# Engineering a minibinder against a DUF2383 protein

The target is a bacterial DUF2383 domain-containing protein, represented by this sequence: MTNDHTINLLRECSAGAKMAARSIDEVMGKVKDESLAKTLAASRENHEKLGDETRKELEARGSKTAEPALMAKGMSWMKTNMTLAVGADDAAIADLITDGCTMGIKSLSRYVNKNPEAEHKAKSLANSLVGLEEKLAHDLRAYL

The starting design is a 64-residue minibinder: SSDDEIKEALRRERDRLIRILNSLFDYGFEKLIEGKPGYEELMTRIYNRIVELFKEFMEVVKKL

A model of the two together, with the target as the first chain:
Amino acid sequence: MTNDHTINLLRECSAGAKMAARSIDEVMGKVKDESLAKTLAASRENHEKLGDETRKELEARGSKTAEPALMAKGMSWMKTNMTLAVGADDAAIADLITDGCTMGIKSLSRYVNKNPEAEHKAKSLANSLVGLEEKLAHDLRAYL
Amino acid sequence: SSDDEIKEALRRERDRLIRILNSLFDYGFEKLIEGKPGYEELMTRIYNRIVELFKEFMEVVKKL
Repeated sequence: MTNDHTINLLRECSAGAKMAARSIDEVMGKVKDESLAKTLAASRENHEKLGDETRKELEARGSKTAEPALMAKGMSWMKTNMTLAVGADDAAIADLITDGCTMGIKSLSRYVNKNPEAEHKAKSLANSLVGLEEKLAHDLRAYL
Repeated sequence: SSDDEIKEALRRERDRLIRILNSLFDYGFEKLIEGKPGYEELMTRIYNRIVELFKEFMEVVKKL
């Protein structure tokens, strides 16, 4: 029987991957530099692939994907709208997305630590998602 | 120029509001898990006040 820690962690990975893809979608239309757009598009695709992997693991265990919390979506939406409303440029977008990466790393790491009995596969997916956030933050440094 | 100063002030206010939102997300979720009495109500009140500040911020930007 799959334990609660495994489901908790997989559901948070699902919500995190969706939030990341959503955040990229919200800014993509305002990105000017083609290289930055390619960076964000590649990261978005990798978040979707990880989300699909997470969905398959949840379904194999009789569970469903999770959505980001309503308040978290509202906070993200407000941050994005304020960023794009005042002097939006590629540096501001990179700053916003990097900030989201940092928050995602912290949140996911706390979930891994609070779910120590999760199956290895779930921990591996969570750590892979942290890796995606780390890579994106690193790749965005050139645009800050 | 005064236009540059106004834009910079708006950017600083934007960044301040974003920092508050980040703190609310980070701090509030953990405290809700701890189950402290009254914490959910406090976080909701803080969030709602930030929503009002956000609305005012966007109204100022629209007038520029």

The site is a helical surface rich in methionine. Target M71, M75, M78 and M82 form a nonpolar strip that continues to A85 and V86, with the charged K79, D99 and K106 nearby. The binder lays two helices against it. Helix 1 supplies nonpolar residues such as L21 and F25 alongside the polar R14, N22 and D26, while helix 2 supplies the aromatic Y47, F54 and F57.

All structures and outcomes here are computed predictions, untested by experiment. Each variant is made from the running best, initially the starting design, and compared with it.

## The nonpolar strip and its charged border

For the variant combining L10W and I18Q, we'd expect much weaker binding than the running best's. Binder L10 originally rests against target V86, and binder I18 against target K79. The variant has no reliable placement on the target. The bulky tryptophan may fit poorly, but its effect cannot be separated from the glutamine's.

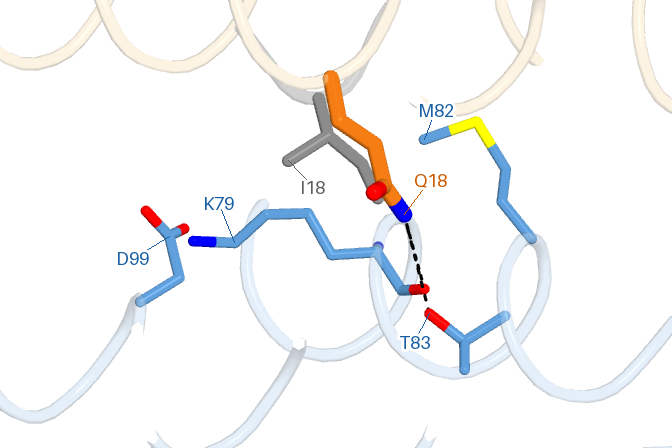
I18Q beside target K79, M82, T83 and D99, with the old side chain gray, the new one orange and target residues blue. These views use one predicted model apiece and draw its polar contacts as dashes; a bond that most other predictions lack is treated as absent in the text.

The pair R11Q and Y47I seems unfavorable to predicted binding. Binder Q11 keeps the arginine's contact with target V86. Binder Y47, however, spans target M71, M75 and M78, whereas isoleucine reaches only M71. Losing the ring's broad coverage is the likelier cause.

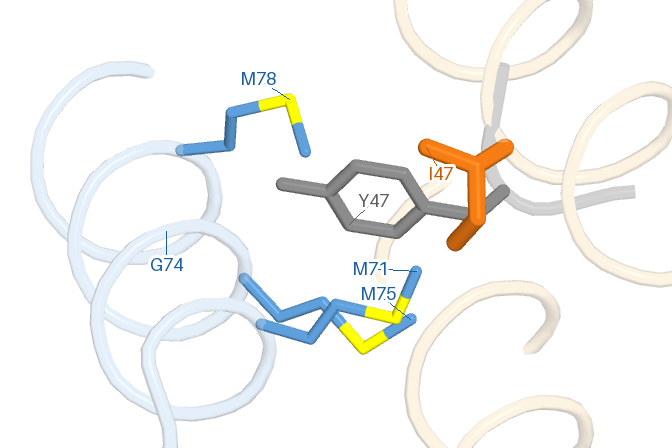
Y47I beside target M71, G74, M75 and M78.

Together, I18Q and D26Y are predicted to disfavor binding. They replace the isoleucine lying against target K79 and the aspartate that forms a salt bridge with target K106. The resulting pose is too uncertain to show which substitution matters.

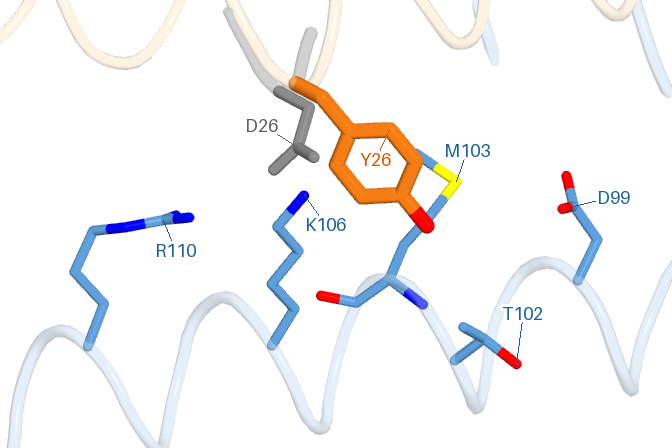
D26Y near target M103, K106 and R110.

With N22R and D26M, we'd expect binding to fall far below the running best's. Binder N22 hydrogen-bonds to target K79 and D99 and touches M103. Adding arginine while removing the D26 carboxylate makes this face more positive, which might repel the target's lysines, though no dependable pose confirms it.

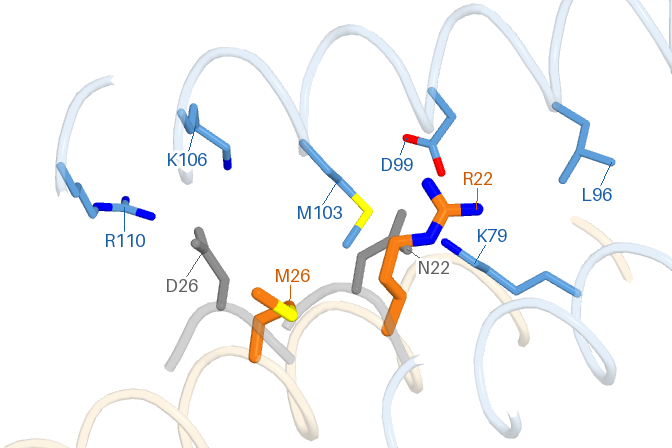
N22R and D26M laid onto the earlier pose, near target K79, D99, M103 and K106.

In the predictions, L24I with F29M appears highly unfavorable to binding. Binder L24 contacts target M75, and binder F29 contacts target Y111; their replacements cannot be located with confidence. Both substitutions preserve nonpolar character, which suggests that shape matters at one or both positions.

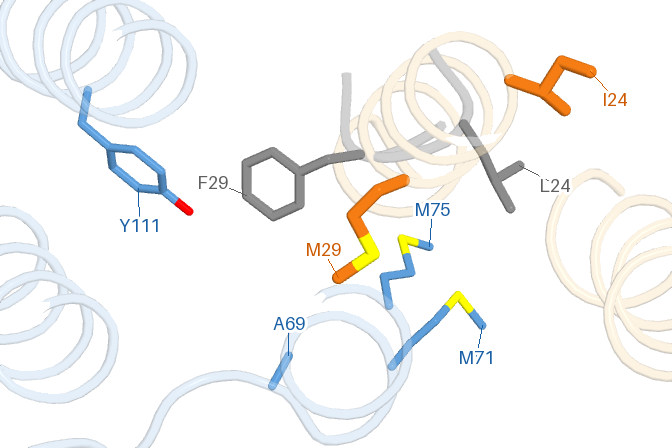
L24I and F29M laid onto the earlier pose, near target M71, M75 and Y111.

## Around target M82 and V86

Combining L10I and F57N strongly disfavors modelled binding. Both original residues touch target V86, and binder F57 also covers target M82. The variant finds no convincing pose, plausibly because a small polar amide is a poor substitute for a phenyl ring against these nonpolar groups. L10I may also contribute.

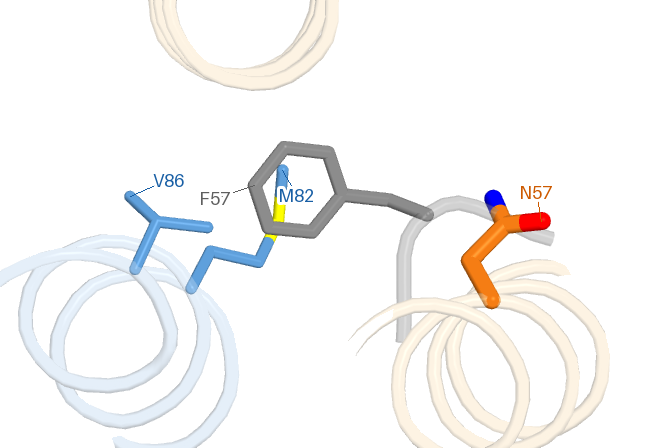
F57N beside target M82 and V86.

For Y39P with M58K, we'd expect weaker binding than the running best's. Binder M58 sits against target M82 and A85, but lysine only grazes target W77 and N81, so lost nonpolar packing is a reasonable explanation. Binder position 39 makes no lasting contact in either form, although proline could disturb helix 2.

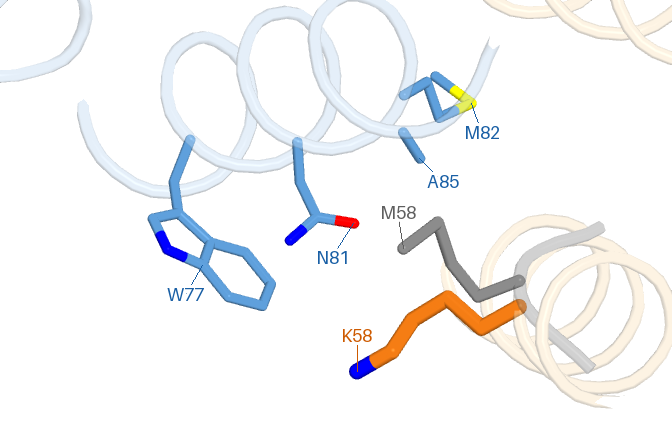
M58K among target W77, N81, M82 and A85.

Placed in the running best, K7T and R11H seem inconsequential for predicted binding. Threonine gives up binder K7's glancing contact with target V86, while histidine still leans on that valine as arginine does. Little changes at the interface, and neither substitution is carried forward.

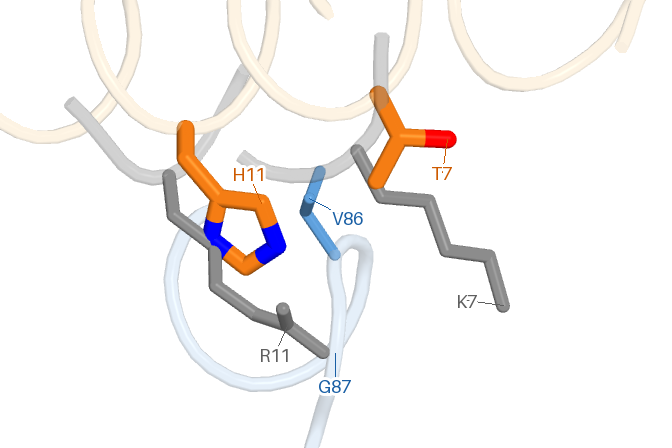
K7T and R11H near target V86 and G87.

F54M together with F57M is computed to disfavor binding heavily. Binder F54 nestles among target W77, M78, N81 and M82, and binder F57 extends the coverage to target V86. With methionines, no trustworthy pose emerges. Flexible chains may be unable to replace the flat, rigid surface of one or both rings.

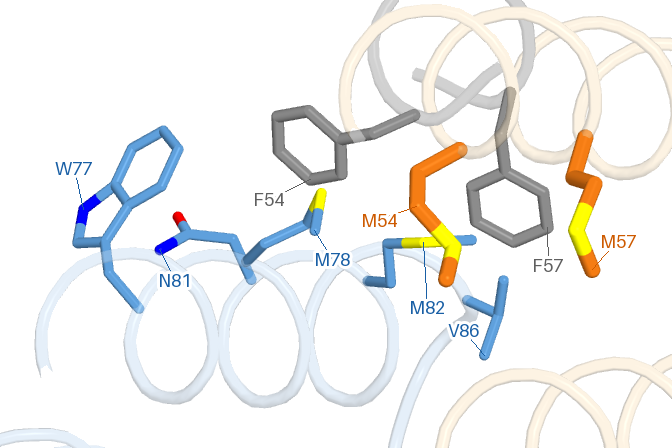
F54M and F57M against target W77, M78, N81, M82 and V86.

## Along both binder helices

For the R14L and L24E variant, we'd expect far weaker binding than the running best's. Binder R14 lies along target M82 and hydrogen-bonds to the backbone of target V86, which a leucine side chain cannot do. Glutamate would also put a charge beside target M75. Either change could be costly, and the new contacts remain unresolved.

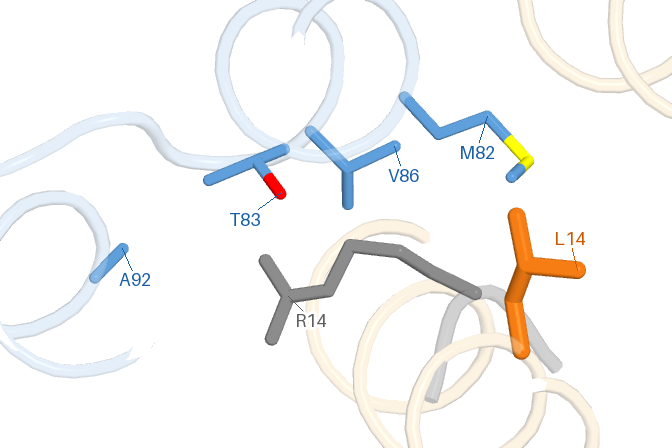
R14L laid onto the earlier pose, near target M82, T83, V86 and A92.

F25Q with F54A appears very unfavorable to modelled binding. Binder F25 covers target A72, M75 and M103, while binder F54 sits by target M78 and M82. Removing both rings probably strips away much of the buried nonpolar surface, consistent with the lack of a clear pose.

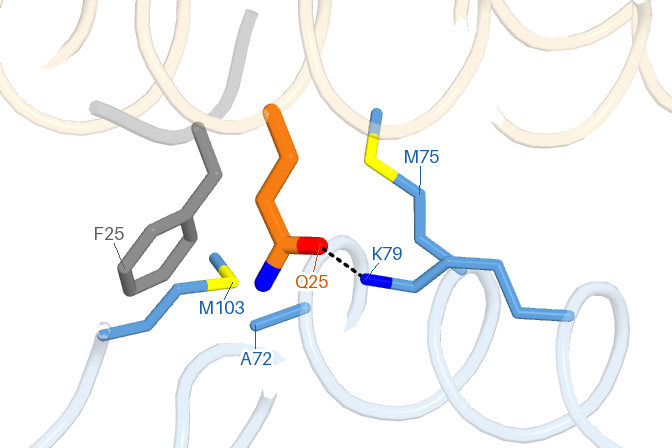
F25Q among target A72, M75, K79 and M103.

R14N and D26Q, both in helix 1, are predicted to work strongly against binding. Asparagine has less reach than arginine toward target M82 and V86, and glutamine has no charge to pair with target K106. Lost reach is one possible cause, but the uncertain pose leaves the question open.

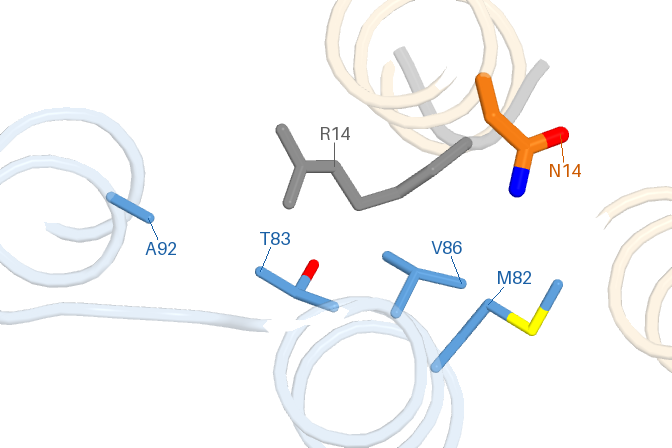
R14N near target M82, T83, V86 and A92.

With R11Y and E30H, we'd expect binding on par with the running best's. Binder Y11 retains contact with target V86 and adds G87, while histidine loses binder E30's faint touch on target R110. Position 11 again looks tolerant, and the starting design remains the running best.

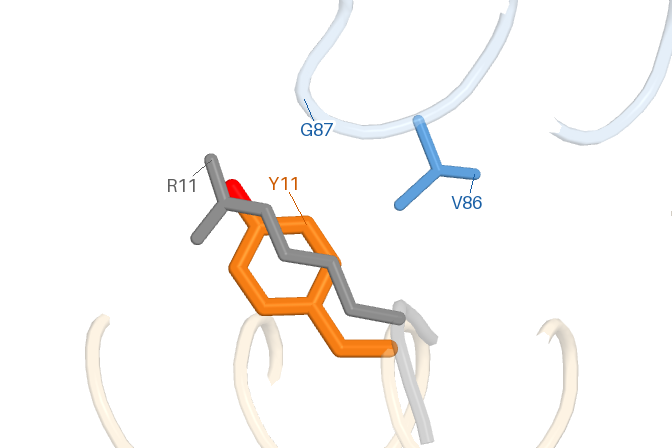
R11Y beside target V86 and G87.

Introducing M58W and V61W seems severely unfavorable to predicted binding. Binder M58 meets target M82 and A85, and binder V61 meets target A85 and V86. Two indole rings may be too large for this close approach, although the variant yields no reliable pose in which to check.

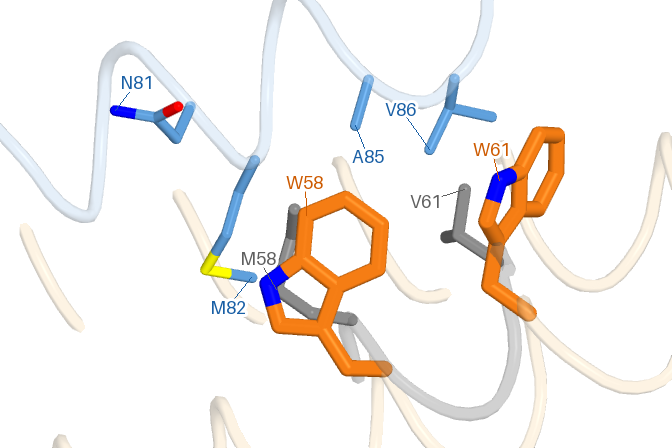
M58W and V61W near target N81, M82, A85 and V86.

## The flank around target K79 and K106

I18W with V51M sharply disfavors computed binding. The original side chains touch target K79 and M78, respectively, and both replacements are larger. A rigid indole or a longer chain against M78 might crowd the interface, but the variant cannot be placed well enough to tell.

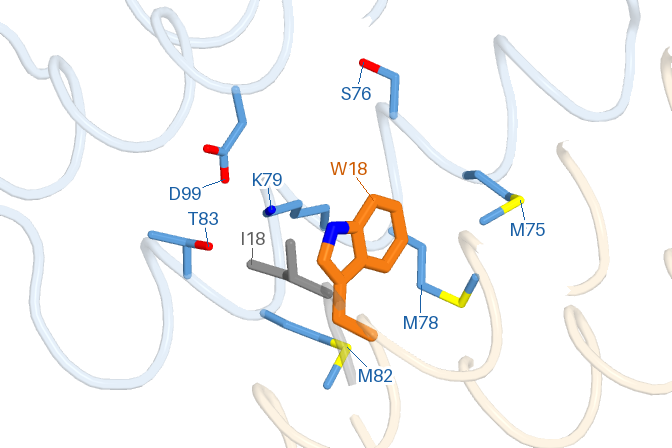
I18W near target M78, K79, M82 and D99.

For the I18R and T44Q variant, we'd expect stronger binding than the running best's. Binder R18 keeps the contact with target K79, adds one with L96 and forms a salt bridge with D95. Arginine plausibly suits this border because its flexible stem can pack while its charged tip reaches polar surroundings. Binder Q44 brushes target M71, where threonine has no steady contact.

Elsewhere, binder F29, M43 and Y47 gain contacts with target S107, M71 and G74, respectively, and binder R14 loses its hydrogen bond to target V86. The credit cannot be divided between the substitutions, and both pass into the new running best.

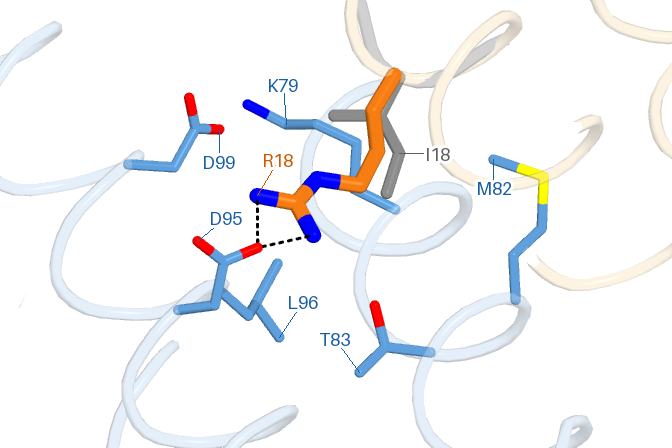
I18R near target K79, D95, L96 and D99.

Adding I6E and D26S to this running best seems highly favorable to predicted binding. Binder D26 at this stage forms salt bridges with target K106 and R110, yet serine makes no persistent target contact, and neither does binder position 6 before or after. The local contacts therefore do not explain the gain.

The binder as a whole shifts. Its R18 now lies against target M82 and V86, and its L21 against M82. Meanwhile, binder L10 leaves target V86, and binder R14 and L17 leave target M82. Releasing the salt bridges may permit a better seating, but I6E could also be responsible, and the other variants that replace D26 all fare worse. Both substitutions are kept.

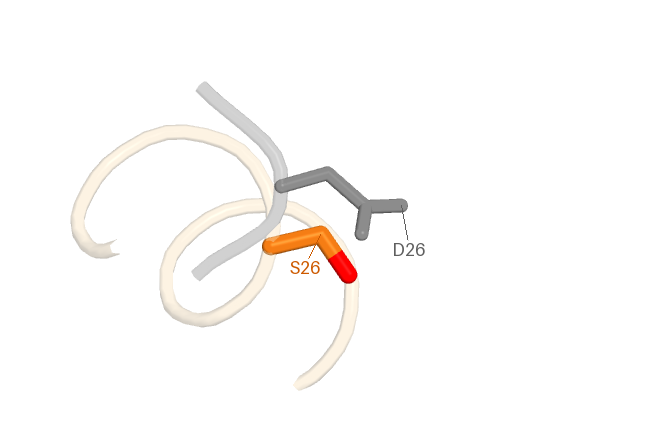
D26S, with the old binder laid onto the new pose.

## The complete interface

The best design overall carries I6E, I18R, D26S and T44Q. It has a confidently modelled interface and is predicted to bind far better than the starting design.

Its sequence is: SSDDEEKEALRRERDRLRRILNSLFSYGFEKLIEGKPGYEELMQRIYNRIVELFKEFMEVVKKL

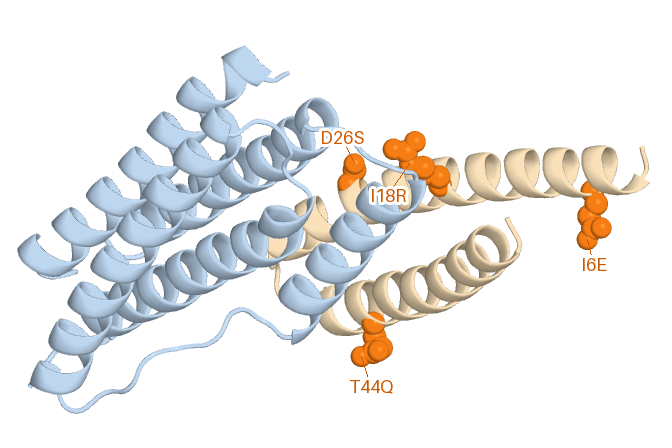
The final complex, with the target pale blue, the binder pale orange and side chains that differ from the start as orange spheres.

The predictions favor broad aromatic coverage of the target's methionine strip. Binder F25, F29, Y47, F54 and F57 together cover target M71, M75, M78, M82 and V86, with the nonpolar binder residues L21, L32, M43, I50, V51 and M58 filling in around them. On the flank, binder I33 rests against target M103, K106 and S107, and its backbone hydrogen-bonds to target R110.

At the margins, the favored design has arginines at binder positions 14 and 18, both touching target V86, and glutamine at 44 against target M71. It also has serine at 26 and glutamate at 6, supported only as a pair. Binder position 11 accepts histidine or tyrosine in the starting pose, and the final interface does without the earlier salt bridges.

Since every variant changes two residues, the cautions are inferences. The predictions argue against trading the interface rings for smaller, flexible or polar side chains, putting charge at binder positions 24 or 58, and introducing tryptophan where smaller residues already fit.